The binder covers a largely helical surface of a bacterial HEAT repeat-containing protein, where nonpolar side chains lie among charged and polar ones.

Target sequence: MDPKSLSGKFPWITKEGFFDPAQYPIDGVLKQALSNDDQQFRTGLHLLWSMYHHGRQEAAVFLLGLLVACEDDWERRIRIVEALNGVDTKPCANLLFGELRRVKSSNTTRRYLASVIKVLASLPTDLTRAGFESLAQDKSFSQKMRDKFKAVLRNDPFGDEFPW

Starting binder, a 68-residue minibinder: MKEKVKRILENFDAEELKALIESFPGGKEEFVEFLFEHFKMIFKVDDEEELEELYEVIEELIEEILSQ

This is the structural model for those sequences.
Amino acid sequence: MDPKSLSGKFPWITKEGFFDPAQYPIDGVLKQALSNDDQQFRTGLHLLWSMYHHGRQEAAVFLLGLLVACEDDWERRIRIVEALNGVDTKPCANLLFGELRRVKSSNTTRRYLASVIKVLASLPTDLTRAGFESLAQDKSFSQKMRDKFKAVLRNDPFGDEFPW
Amino acid sequence: MKEKVKRILENFDAEELKALIESFPGGKEEFVEFLFEHFKMIFKVDDEEELEELYEVIEELIEEILSQ
């Protein structure tokens, strides 16, 4: 018997049967997002994203935690970064800028770095402009990379000037 | 451990962290406990020494940020 379960009713299910992400337990979602099963993993990420957008601001902290805890599984990292889309916070932007400085460009990391730039470019410019300006001036990046950062600052569609 | 937690928390400024704590029921100390319990899960920490380090790092970083 589980004394914390409501018999025939869960707090995250309305009496009409609709899911309420604001009430859903984050412990279970984190277990899904930590799963080696791809479907559980993707579901957990989507639920964290949904919780954030329903006012559970701590969900964004845990999405960032999942990214920091993820080893060099670049496909899983891409999925976590994609789940940060629309997480319009300074910590999210700054951690993603840190990823661009931390992860060296290579054939195995190129898709990941592109996904990070894409999510950053979708965030409000007041969160990202200074970061892209700093990257565009950082000579430790190739000229090709610096040009990509400059293109974001100009609000250019990537397909018009720098095809991916 | 300290580097990983720092990468998450160091990007908050005091106002953002205060807002996050204010949206959380309970006080700063209960928020620290909440982060500890869930970062323990995320980083898969089960060693007693690492658990103590995790708690201390979270507490220190939150205090440092809030005092800026």

All structures here are models, and every effect on binding comes from computation rather than experiment. Each round alters the template, the best design so far, and is compared with it. Changed residues belong to the binder, and the residues they touch belong to the target.

Round 1. Loop residue Asp13 forms a salt bridge with target Lys90. True or false: D13W strengthens binding.

Prediction: False; binding gets weaker. Trp13 finds no stable partner, and binder Glu16 also leaves Lys90. An uncharged ring probably cannot replace the attraction between opposite charges.

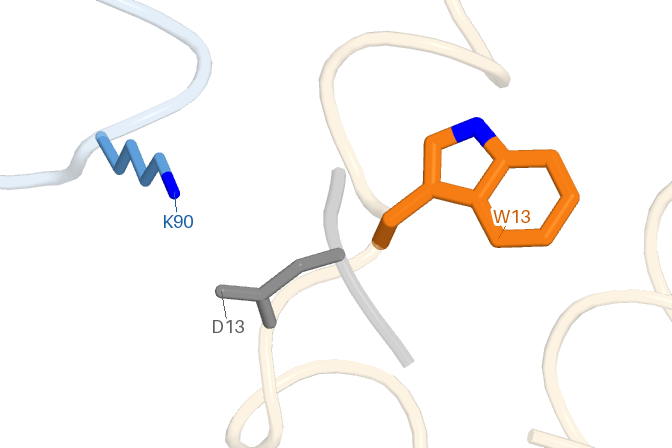
D13W is shown near target Lys90, with the old side chain gray, the new one orange and target residues blue. Throughout, dashed lines are the polar contacts of just the one model drawn; the discussion ignores those that don't recur across predictions.

Round 2. Loop residue Phe12 rests on target Val61 and Pro91, and Glu16 in helix 2 meets Lys90 and Pro91. Does F12R with E16Y compromise binding?

Prediction: Yes, severely. No reliable bound arrangement emerges. Placing a charge against nonpolar residues may be costly, as may removing an acid beside Lys90, but the effects cannot be separated.

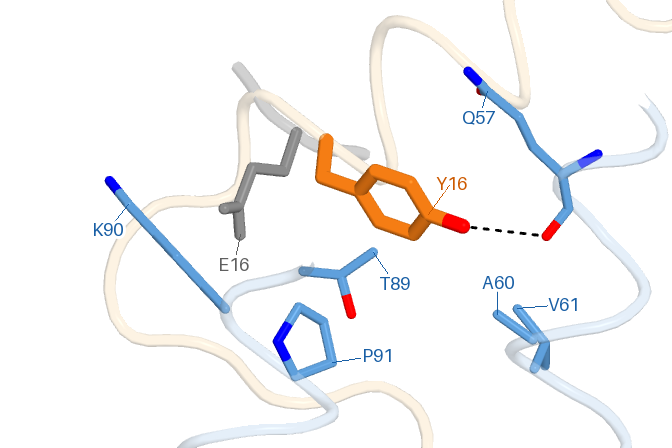
E16Y is shown with target Gln57, Lys90 and Pro91.

Round 3. In helix 3, Phe34 contacts target Ile26, Glu58 and Phe62, while Ile42 contacts Leu30 and Phe62. Comment on whether F34H with I42Y favours binding.

Prediction: The pair disfavours it. His34 retains only Phe62. Tyr42 adds Leu34, Gly65, Leu66, Ala69 and a hydrogen bond to the Phe62 backbone, but binder Ile8, Glu16 and Met41 lose contacts. The gains apparently fail to offset the losses.

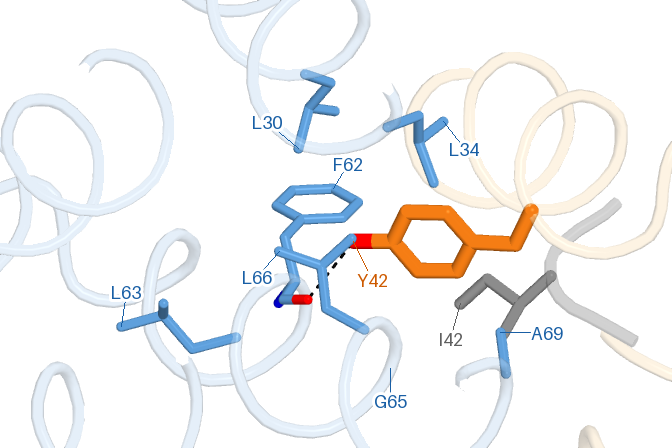
I42Y is shown with target Leu30, Leu34, Phe62 and Leu66.

Round 4. Ile8 in helix 1 lies against target Leu64, Gly65 and Val68, and Phe39 in helix 3 against Val61 and Phe62. True or false: I8R with F39I strengthens binding.

Prediction: False; binding gets much weaker, and the binder cannot be placed with confidence. Burying arginine on this nonpolar patch, losing the aromatic ring, or both could be responsible.

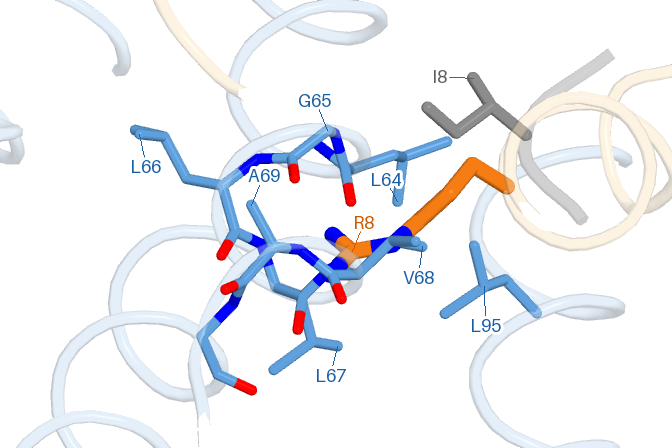
I8R, laid onto the earlier design's pose, is shown with target Leu64, Gly65 and Val68.

Round 5. Met41 in helix 3 reaches target Leu30, Lys31 and Leu34. Does M41N compromise binding?

Prediction: Yes, it does. Asn41 only grazes Leu34. Binder Ile42 trades Leu30 for Leu34, and His38 loses Ile26. Asparagine is likely too short and polar to cover the surface that methionine spans.

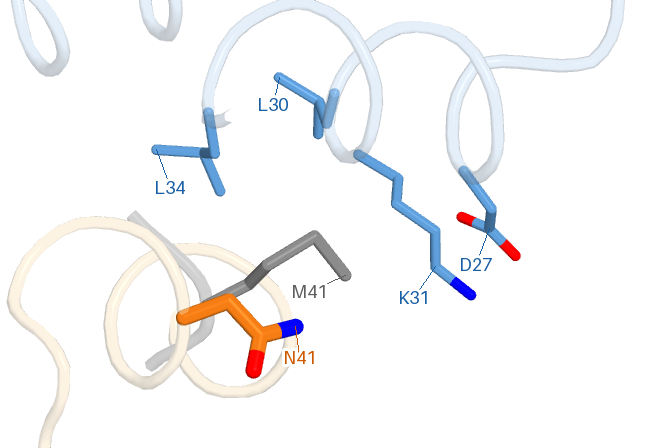
M41N is shown with target Leu30, Lys31 and Leu34.

Round 6. Ser23 in helix 2 brushes target Gln57. His38 in helix 3 contacts Ile26, Leu30 and Phe62 and hydrogen-bonds to Asp27. Comment on whether S23K with H38N favours binding.

Prediction: The pair favours it, and both changes enter the template. Lys23 still only skims Gln57, Asn38 keeps just Leu30 and Phe62, and binder Met41 gains Asp27. These contacts do not readily explain the improvement.

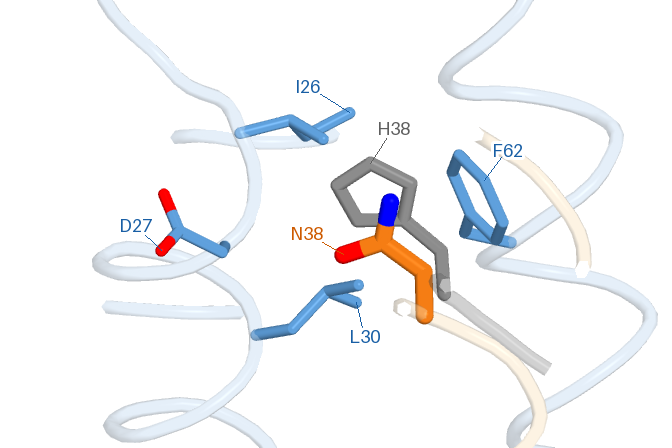
H38N is shown with target Ile26, Asp27, Leu30 and Phe62.

Round 7. Asn11 in helix 1 sits against target Pro91 and Asn94, and Leu20 in helix 2 against Gln57. True or false: N11M with L20T strengthens binding.

Prediction: False; binding weakens sharply, with no trustworthy model of the complex. Threonine is shorter and less suited to a helix than leucine, which may matter, but either change could be the cause.

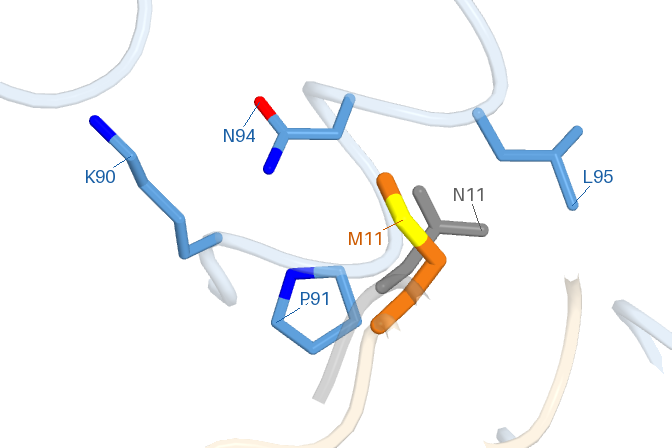
N11M is shown with target Pro91, Asn94 and Leu95.

Round 8. Phe34 lies on target Ile26, Glu58 and Phe62. Does F34Y compromise binding?

Prediction: No, it's an improvement, and Tyr34 joins the template. It keeps the same partners. Tyrosine preserves the large ring that histidine lacks, and its hydroxyl may suit the polar edge near Glu58, although no new hydrogen bond appears at this stage.

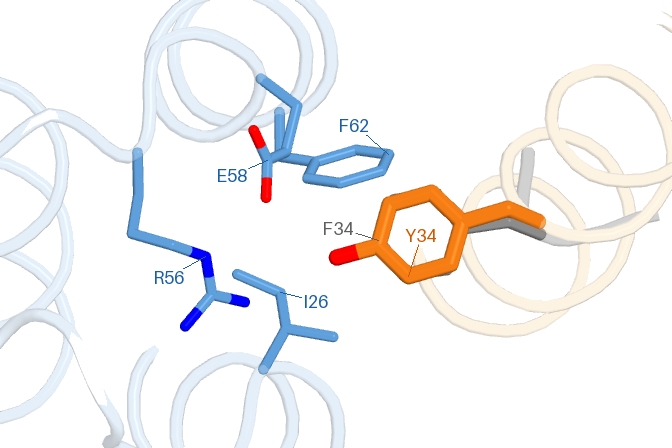
F34Y is shown with target Ile26, Arg56, Glu58 and Phe62.

Round 9. In this template, Asn11 touches target Pro91 and hydrogen-bonds to Asn94, while Lys23 hydrogen-bonds to the Gly55 backbone. Comment on whether N11Y with K23H favours binding.

Prediction: The pair strongly disfavours it. Tyr11 keeps Pro91 but leaves Asn94 for Ala60, Val61, Leu64 and Thr89, and His23 merely brushes Phe19. Binder Arg7, Phe12 and Leu20 lose contacts, though Ile8 and Tyr34 gain some. The bulky ring may force the binder to sit differently, and the lost backbone bond may add to the cost.

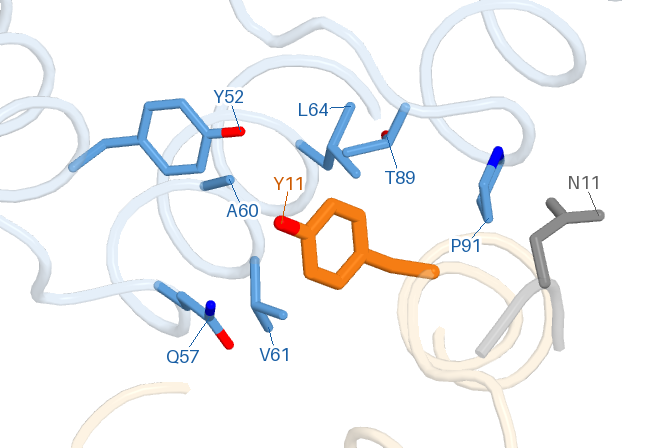
N11Y is shown with target Val61, Leu64, Thr89 and Pro91, the old binder laid onto the new pose.

Round 10. Leu35 in helix 3 leans on target Phe62. True or false: L35A strengthens binding.

Prediction: False; binding gets weaker. Ala35 makes no lasting contact, and binder Asn11 loses its hydrogen bond to Asn94. A methyl group seems too small to help enclose Phe62.

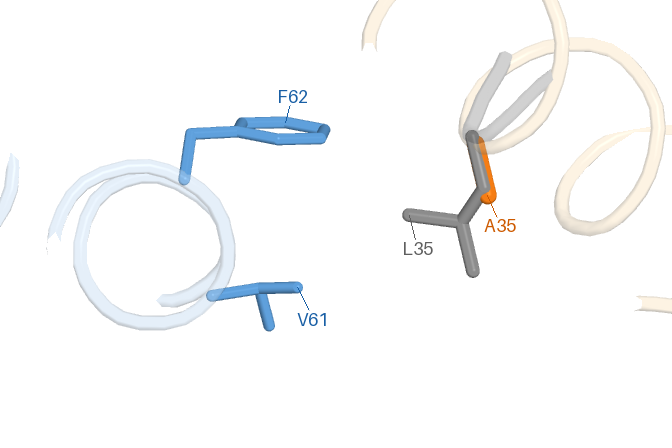
L35A is shown with target Val61 and Phe62.

Round 11. Arg7 in helix 1 rests on target Val68 and forms a salt bridge with Glu99, close to the like-charged Arg102. Ile8 contacts Leu64, Gly65 and Val68. Does R7K with I8F compromise binding?

Prediction: Yes, greatly. Lys7 holds no steady contact despite its positive charge. Phe8 adds Val61 and Leu95, but binder Asn11 parts from Asn94. Lysine may lack the reach to pair with Glu99, or the larger ring may displace the helix.

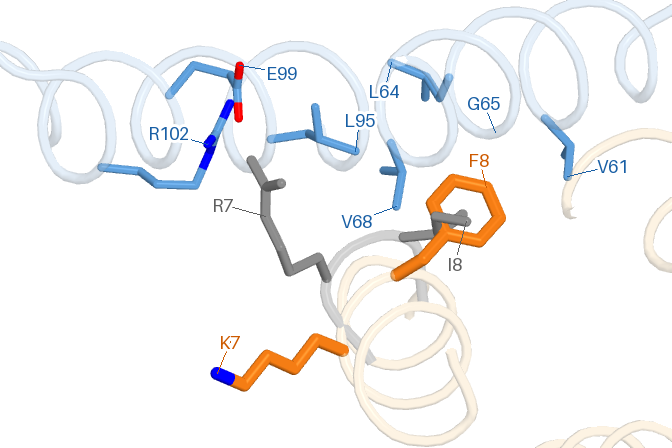
I8F and R7K are shown with target Leu64, Val68, Leu95 and Glu99.

Round 12. Lys4 in helix 1 shares target Val68 with Arg7, the partner of Glu99. Comment on whether K4L with R7W favours binding.

Prediction: The pair heavily disfavours it, leaving the binder's position uncertain. Tryptophan cannot form the salt bridge, a plausible cause, although leucine's part is unknown.

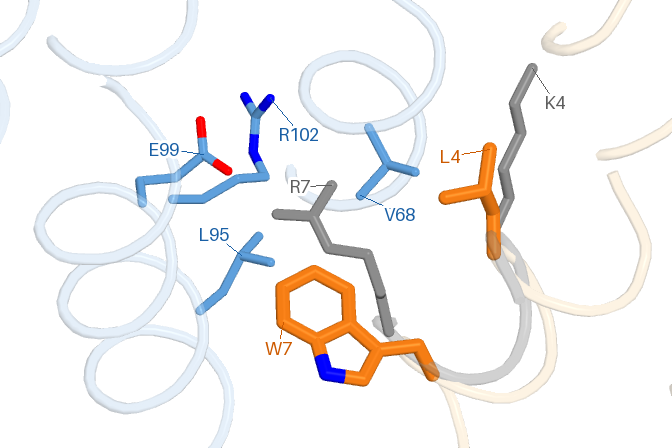
R7W and K4L are shown with target Val68, Glu99 and Arg102.

Round 13. Arg7 meets target Val68 and Glu99, and Asn38 contacts Leu30 and Phe62. True or false: R7L with N38D strengthens binding.

Prediction: False; binding gets far weaker. Leu7 only grazes Val68 and Leu95. Asp38 keeps its packing but brings a negative charge near target Asp27, and binder Tyr34 loses Glu58. Both the missing salt bridge and the new repulsion probably count against it.

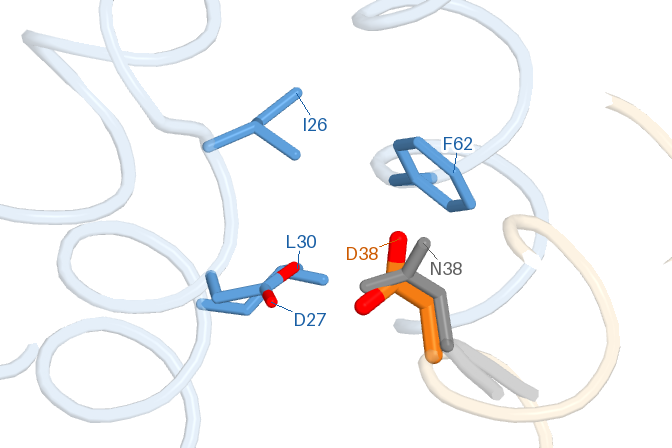
N38D is shown with target Asp27, Leu30 and Phe62.

Round 14. Lys4 and Arg7 lie against target Val68, with Arg7 also paired to Glu99. Does K4L with R7E compromise binding?

Prediction: Yes, by a wide margin. Both new residues still touch Val68, but Glu7 now faces the like charge of Glu99. With that packing preserved, the charge reversal is the likelier cause.

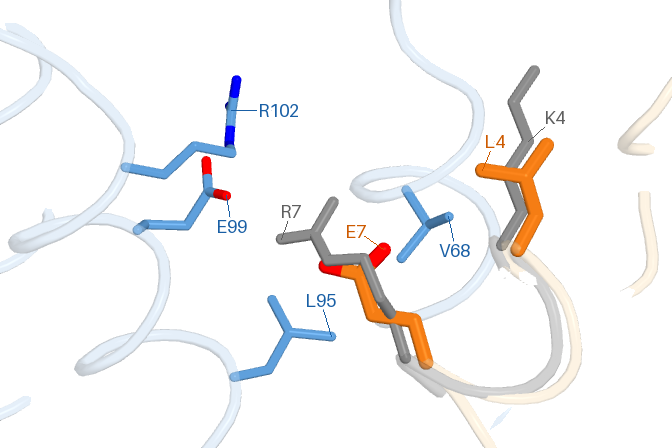
R7E and K4L are shown with target Val68, Glu99 and Arg102.

Round 15. Phe12 contacts target Val61 and Pro91, and Phe43 in helix 3 covers Val68 and Ala69. Comment on whether F12W with F43D favours binding.

Prediction: The pair disfavours it. Trp12 exchanges Pro91 for Glu58, and Asp43 scarcely reaches Ala69. Binder Arg7 loses Val68 and Asn11 loses Asn94, while Ile8, Glu16 and Tyr34 gain contacts. Aspartate likely suits this nonpolar patch poorly, and the bigger ring may shift its neighbours.

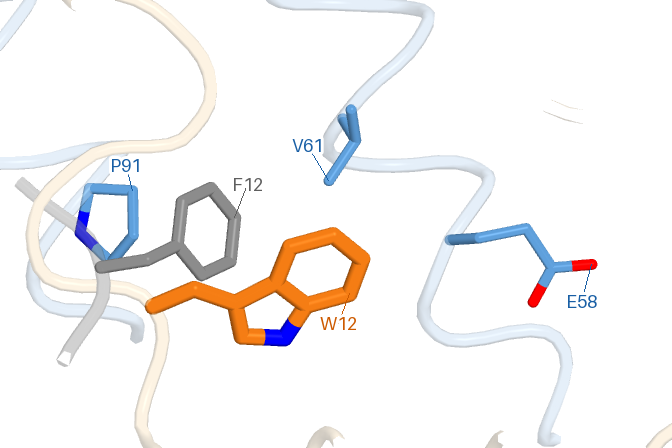
F12W is shown with target Glu58, Val61 and Pro91.

Round 16. Ile8 contacts target Leu64, Gly65 and Val68, while Asn11 touches Pro91 and hydrogen-bonds to Asn94. True or false: I8V with N11L strengthens binding.

Prediction: True, binding improves, and both changes are kept. Val8 retains Leu64 and Val68. Leu11 gives up the hydrogen bond but nestles against Pro91, Asn94 and Leu95. Binder Phe12 gains Leu64, while Leu20, Met41 and Phe43 shed contacts. The two compact nonpolar side chains may fit well together, though neither can be credited alone.

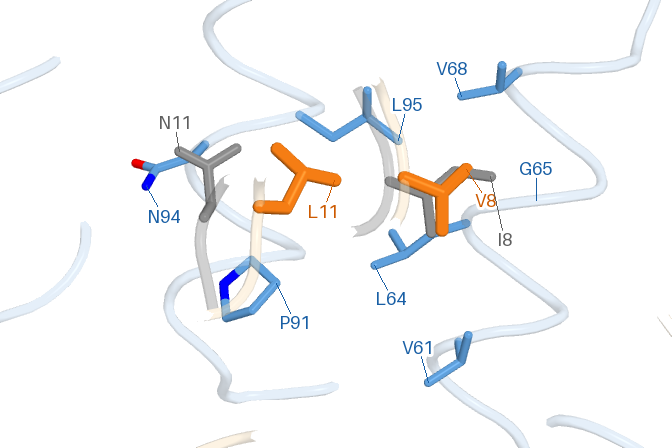
I8V and N11L are shown with target Leu64, Val68, Pro91, Asn94 and Leu95.

The best design overall carries I8V, N11L, S23K, F34Y and H38N. It is predicted to bind far better than the starting design, with a confidently modelled interface in which Tyr34 also hydrogen-bonds to target Arg56.

Final sequence: MKEKVKRVLELFDAEELKALIEKFPGGKEEFVEYLFENFKMIFKVDDEEELEELYEVIEELIEEILSQ

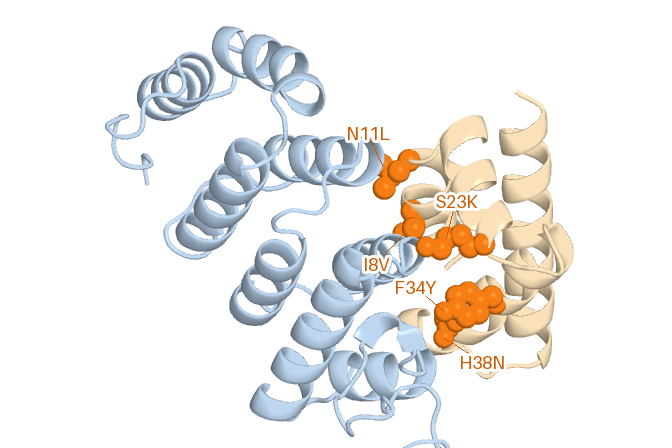
The whole final complex is shown with the target pale blue, the binder pale orange and side chains that differ from the start as orange spheres.

On this target, the predictions favour nonpolar cover over Leu30, Val61, Phe62, Leu64 and Val68. Binder helix 3 supplies much of it: tyrosine at 34, leucine at 35 and methionine at 41 each beat an alternative in a single change, and Phe39, Ile42 and Phe43 complete that face. In paired changes, the predictions favour valine at binder position 8 with leucine at 11, and lysine at 23 with neutral asparagine at 38. Binder Phe12 remains between target Val61 and Pro91.

Around this core, the predictions favour binder Asp13 opposite target Lys90 and binder Arg7 opposite target Glu99. Every replacement of Arg7 fares much worse, though always alongside another change. They suggest avoiding charges on the nonpolar patch, acids beside target Asp27 or Glu99, short side chains at binder positions 35 and 41, and bulky rings at 8, 11 and 42, where extra contacts come with losses elsewhere.